The target was the NTF2-related export protein from Strongyloididae.

Target sequence: MANEKYISVDEKVCEAATNFSRLFFHSFDGKRGALIQMFTLDNPTFVFNGQPYQGYDSIKQFLHDHPDTDHSINVLDGHQVDFNMGYTDPIHMVCSGRVRSGKCVKPFTSTFLLVKEDGLHRAKAVQMRYLY

Starting nanobody, numbered sequentially along the chain: EVQLLESGGGEVQPGGSLRLSCAASGFIFSDFIMSWYRQAPGKQREWVSHIVFDLMPNYAESVKGRFTISRDNAKNTLYLQMSSLRAEDTAVYYCARWEDKGGRFRIVWGQGTLVTVKP

Folding the sequences together gives this model.
Amino acid sequence: MANEKYISVDEKVCEAATNFSRLFFHSFDGKRGALIQMFTLDNPTFVFNGQPYQGYDSIKQFLHDHPDTDHSINVLDGHQVDFNMGYTDPIHMVCSGRVRSGKCVKPFTSTFLLVKEDGLHRAKAVQMRYLY
Amino acid sequence: EVQLLESGGGEVQPGGSLRLSCAASGFIFSDFIMSWYRQAPGKQREWVSHIVFDLMPNYAESVKGRFTISRDNAKNTLYLQMSSLRAEDTAVYYCARWEDKGGRFRIVWGQGTLVTVKP
């Protein structure tokens, strides 16, 4: 009984993380202008290669100026966080894989804090690093 | 200018079905997350369903298994197929789109279409 409940919660979190990551990188690579919709309504953050971008205008400009990319995810982990931060259904998600940018293919890693707003998980915080 | 025009509401008996439509104009429809919300008399507006671009829809628990959201990007139209309707589904149903205005997200609403499920 306890194992079934615990496994069921883990399966829902894994499904949410998988669905979010596929949509996020599909949008990042093919619908970049629409990607801002996957961020929270209130003051999201994005850190790229150590450079922080705070709030919608900063993130929109970064996304607009960022080169064309094609991300492939090799590893994805997600888990429920239980911090009492006032967020609904918070999930910490870590992914890694490879990204093609121009003629170069590089490893990347990214972490996300997801929160749920009106039935939709959105990114509250993203850190992303391309590796050389 | 963004416009969202709902239609298809009406009166229906319990267990009945309705299909709501939302005609959208003034924006690139396929680029937006689209949603349905509803507001019952005397209650706060509540989320019903969303569809994220061309991918998996999601539903409020109270309507899961009975309502189906879909979109036709060629016709700029959002749909909500409602079945097994219950008295508690009586509400004004709103088509909704997210908008970024002045560095803030806003939800743009249609005018709404009334669904009445007779007791």

All structures and effects on binding described here were computed, and none was measured.

## Step 1: Phe105 to alanine

With alanine in place of Phe105 in the binder's CDR3, predicted binding improved. The phenylalanine had rested against the target's Leu41. Alanine kept that contact and added the target's Tyr56, while the binder's Trp98 gained contact with the target's Ile36. Removing the ring may have let the loop settle closer to these hydrophobic side chains. This design became the baseline.

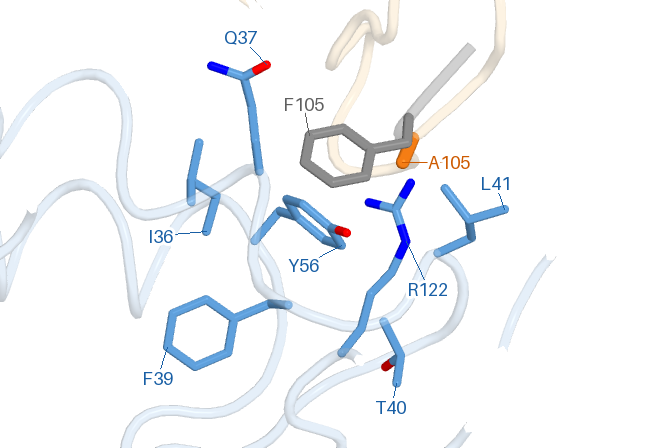
Alanine (orange) in place of Phe105 (gray), with target residues in blue, including Ile36, Leu41 and Tyr56. These views use one predicted model apiece and draw its polar contacts as dashes; a bond that most other predictions lack is treated as absent in the text.

## Step 2: Trp98 to threonine

Threonine in place of Trp98, also in CDR3, underperformed in silico. The tryptophan had lain against the target's Ile36, Gln37 and Tyr56, whereas threonine only grazed Leu41 and Tyr56. A short side chain probably could not cover the same surface as the broad indole ring, and Trp98 stayed.

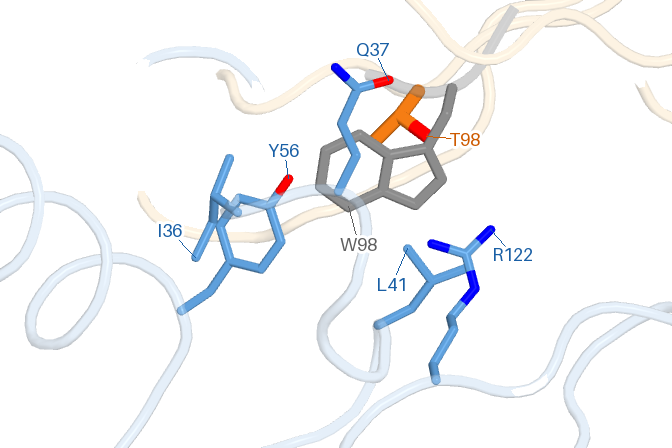
Threonine in place of Trp98, with the target's Ile36, Gln37, Leu41 and Tyr56.

## Step 3: Ile107 to histidine

Predicted binding was essentially unchanged by histidine in place of Ile107 in CDR3. Isoleucine had made no consistent contact, and histidine merely brushed the target's Asp118. The binder shifted, and among other changes its Asp100 lost a salt bridge to the target's Lys60, gained a backbone hydrogen bond there, and moved clear of the target's negative Asp57. Gains and losses may have cancelled out, and the swap was not kept.

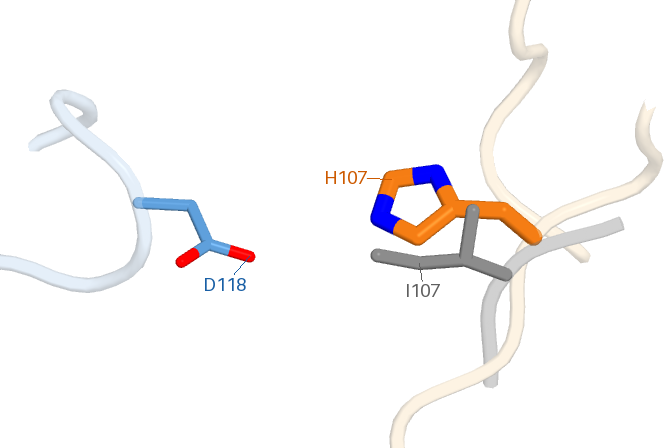
Histidine in place of Ile107, with the target's Asp118.

## Step 4: Asp31 to threonine

In CDR1, threonine in place of Asp31 was predicted to diminish binding sharply. The aspartate had formed a salt bridge with the target's Lys31 and a backbone hydrogen bond to its Gln37. The variant could not be placed reliably on the target, so loss of the negative charge was a plausible cause that no new contacts could confirm. The baseline stood.

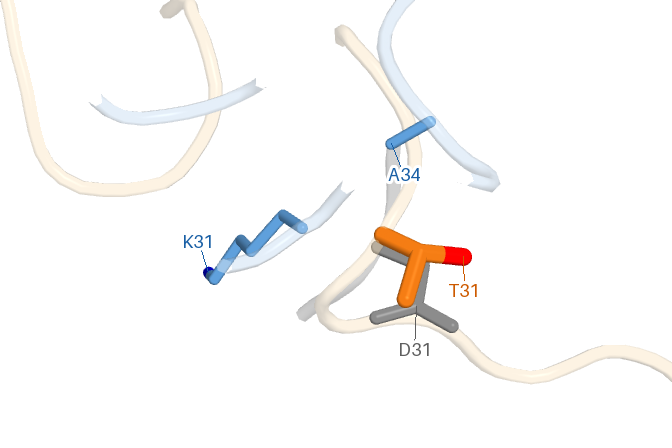
Threonine in place of Asp31, with the target's Lys31 and Ala34.

## Step 5: Asp31 to serine

Serine in place of Asp31 ranked far lower than the baseline, again without a dependable model of the complex. Serine lacks threonine's branching methyl group, so crowding by that group was unlikely to be the whole explanation. Both residues are neutral and shorter than aspartate, which suggested that the carboxylate mattered. Asp31 was retained.

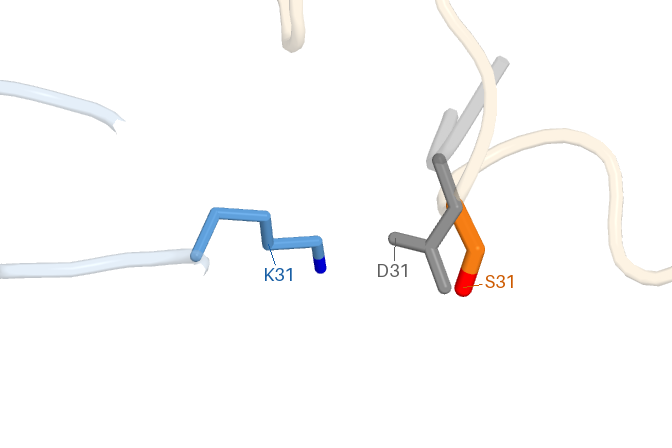
Serine in place of Asp31, with the target's Lys31.

## Step 6: Trp98 to isoleucine

Isoleucine in place of Trp98 was computed to be unfavorable and was dropped. It touched the target's Gln37 and Leu41 but gave up Ile36 and Tyr56, and a new contact between the binder's Phe32 and Gln37 did not compensate. Hydrophobicity alone seemed insufficient without the size and flat shape of the ring.

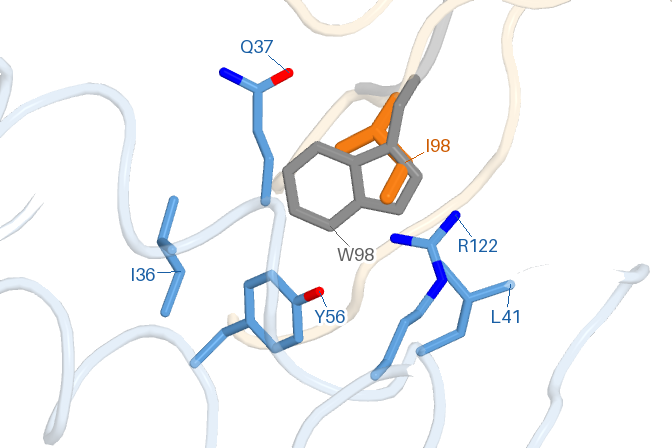
Isoleucine in place of Trp98, with the target's Ile36, Gln37, Leu41 and Tyr56.

## Step 7: Asp100 to glycine

Glycine in place of Asp100 in CDR3 greatly reduced predicted binding. The aspartate had paired with the target's Lys60, despite sitting near the like charge of Asp57. With glycine, no convincing binding mode emerged. The swap removed the charge and probably loosened the loop as well, and the two effects could not be separated. Asp100 stayed.

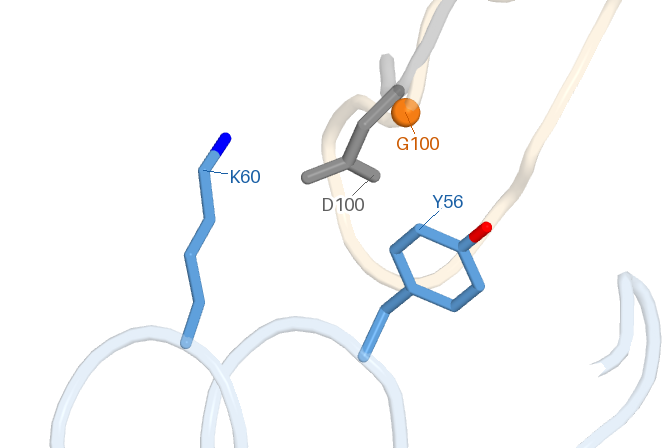
Glycine in place of Asp100, with the target's Tyr56 and Lys60.

## Step 8: Ala105 to proline

Proline in place of Ala105 ranked about level with the baseline. It met the target's Leu41 and Tyr56 just as alanine had. The position appeared to accept either compact, nonpolar residue, with no evident benefit from proline's stiffer backbone, and alanine was carried forward.

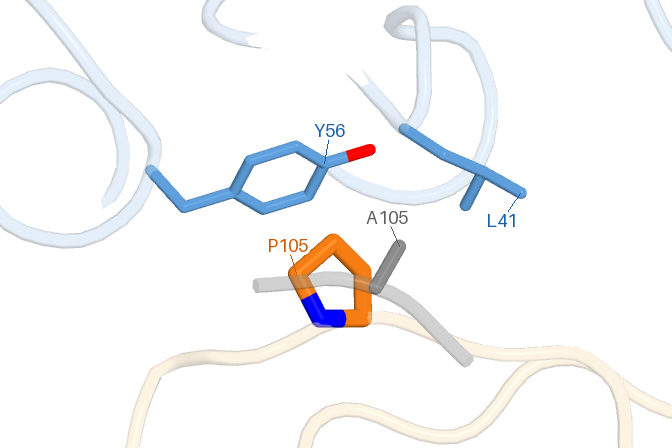
Proline in place of Ala105, with the target's Leu41 and Tyr56.

## Step 9: Gly103 to alanine

Alanine in place of Gly103 in CDR3 underperformed severely in silico. Glycine had only skimmed the target's Tyr56 and Asp57, and the variant had no trustworthy placement, so contacts did not explain the size of the effect. The loop may need backbone angles that favor glycine, or may have no room for a methyl group. The swap was discarded.

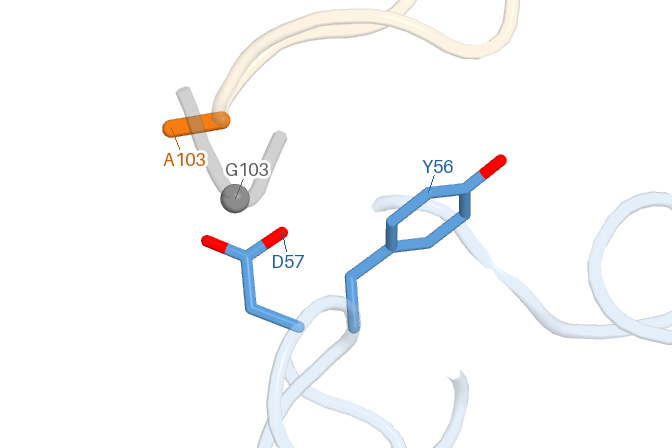
Alanine in place of Gly103, with the target's Tyr56 and Asp57.

## Step 10: Val52 to leucine

In CDR2, leucine in place of Val52 was predicted to boost binding. Valine had touched only the target's Leu23, while the longer leucine reached Leu120 too. Elsewhere, the binder's Phe32 and Phe53 picked up the target's Gln37, and the binder's Asp54 met Leu23. Fuller coverage of a hydrophobic patch was a likely reason for the gain, and this variant became the baseline.

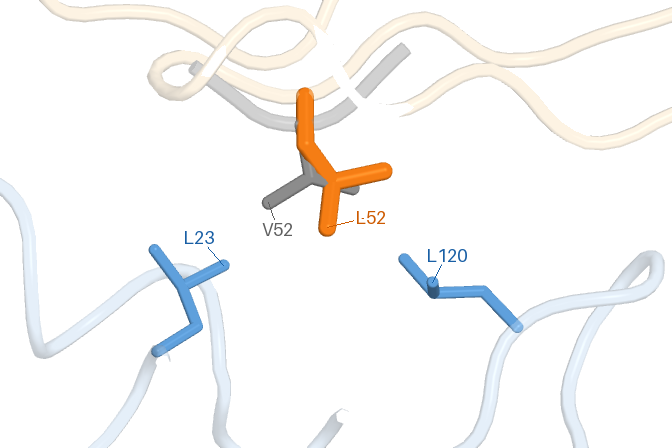
Leucine in place of Val52, with the target's Leu23 and Leu120.

## Step 11: Ile33 to tyrosine

The design with tyrosine in place of Ile33 in CDR1 ranked lower. Tyrosine preserved isoleucine's packing and backbone hydrogen bond with the target's Gln37, reached Ala34 and Met38, and hydrogen-bonded to Ser27. However, the binder moved, and although it made new contacts elsewhere, its Ser30 and Tyr37 lost hydrogen bonds to the target's Lys31 and Asp118, respectively. Accommodating the ring may have cost more than it returned, and Ile33 remained.

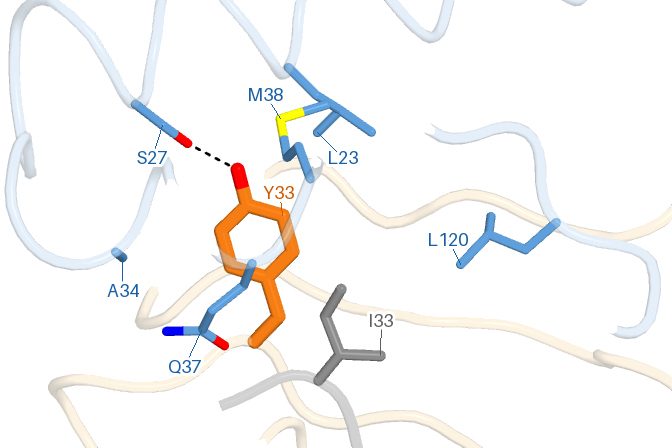
Tyrosine in place of Ile33, with the target's Ser27, Ala34, Gln37 and Met38.

## Step 12: Trp98 to glutamine

Predicted binding was reduced with glutamine in place of Trp98. Glutamine lay against the target's Gln37 and Leu41 and hydrogen-bonded to Arg122, but lost Ile36 and Tyr56. The binder's Asp54 also left the target's Leu23. Like threonine and isoleucine, glutamine failed to reach Ile36, supporting the idea that tryptophan's span was what counted. The baseline kept Trp98.

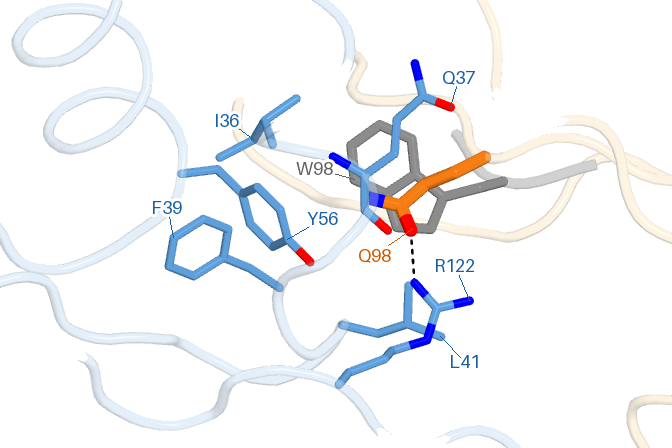
Glutamine in place of Trp98, with the target's Ile36, Gln37, Leu41, Tyr56 and Arg122.

## Step 13: Phe53 to valine

Valine in place of Phe53 in CDR2 outperformed the baseline in silico and was carried forward. Phenylalanine had contacted the target's Leu23, Lys31, Ala34, Gln37 and Met38, of which valine kept only Lys31 and Ala34. The binder repositioned, and its framework Trp47 gained a backbone-to-backbone hydrogen bond with the target's Asp118 and contact with Leu120. The binder's Asp54 also hydrogen-bonded to the target's His26.

The smaller residue apparently allowed a better overall fit, even though the binder's Ser30 and Phe32 lost contacts and its Asp31 lost the salt bridge to Lys31. That bridge therefore might not fully explain the earlier sensitivity of Asp31.

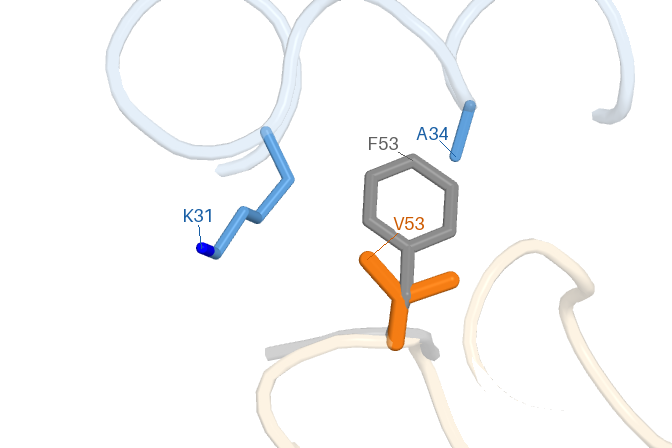
Valine in place of Phe53, with the old binder laid onto the new pose beside the target's Lys31 and Ala34.

## Step 14: Val53 to arginine

Arginine in place of Val53 was computed to be highly unfavorable. Valine had sat against the target's Lys31 and Ala34, while the arginine variant yielded no reliable arrangement. A long, positive side chain may have crowded the site or been repelled by the lysine. Val53 stayed.

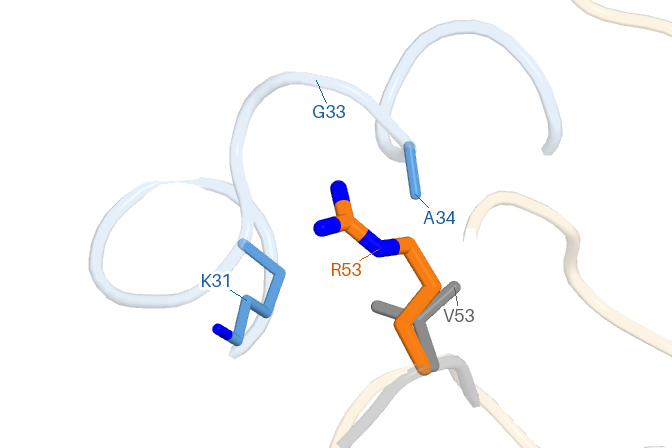
Arginine in place of Val53, with the variant laid onto the earlier pose beside the target's Lys31, Gly33 and Ala34.

## Step 15: Leu52 to aspartate

With aspartate in place of Leu52, predicted binding was much reduced. In the baseline, leucine lightly touched the target's Leu23, His26 and Ser27. Aspartate pressed against Leu23 and the binder shifted, restoring the salt bridge from its Asp31 but costing its Trp47 the backbone bond to the target's Asp118 and the contact with Leu120. Stripping water from a carboxylate beside a nonpolar residue was probably costly, and the swap was dropped.

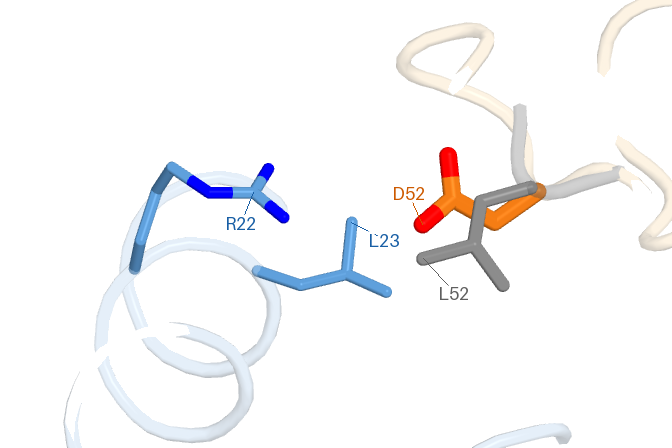
Aspartate in place of Leu52, with the old binder laid onto the new pose beside the target's Arg22 and Leu23.

## What the predictions favored

The best design combined leucine in place of Val52, valine in place of Phe53 and alanine in place of Phe105. It ranked far higher than the starting nanobody, and its interface was predicted with confidence.

Final sequence: EVQLLESGGGEVQPGGSLRLSCAASGFIFSDFIMSWYRQAPGKQREWVSHILVDLMPNYAESVKGRFTISRDNAKNTLYLQMSSLRAEDTAVYYCARWEDKGGRARIVWGQGTLVTVKP

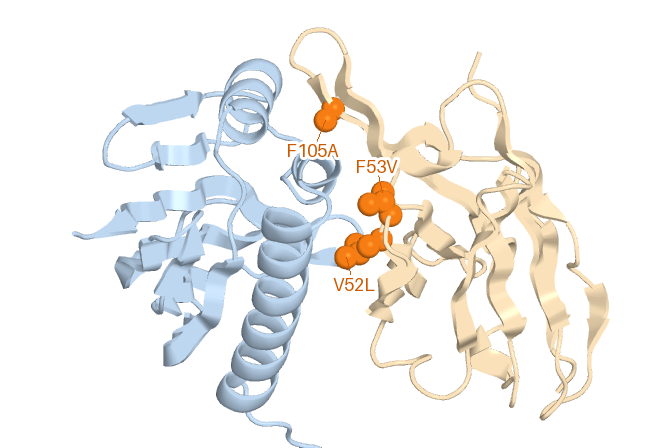
The final complex, with the target in pale blue, the binder in pale orange and the side chains that differ from the start as orange spheres.

In CDR3, the predictions favored tryptophan at 98 across the target's Ile36, Gln37 and Tyr56, aspartate at 100 opposite its Lys60, glycine at 103, and a compact nonpolar residue at 105 against its Leu41 and Tyr56. In CDR1, they favored Asp31 and Ile33, both making backbone hydrogen bonds to the target's Gln37. CDR2 did best with leucine at 52 near the target's Leu23 and a small hydrophobic residue at 53 against its Lys31 and Ala34. The binder's Tyr37, Trp47 and His50 covered the target's Asp118 and Leu120, while its Asp54 and Asn58 hydrogen-bonded to the target's His26 and Asn19, though none of these positions was varied.

The predictions argued against shrinking Trp98, removing the carboxylate at 31 or 100, adding a side chain at 103, or placing tyrosine at 33, aspartate at 52 or arginine at 53. They rewarded the fit of the whole interface more than extra contacts at any single residue.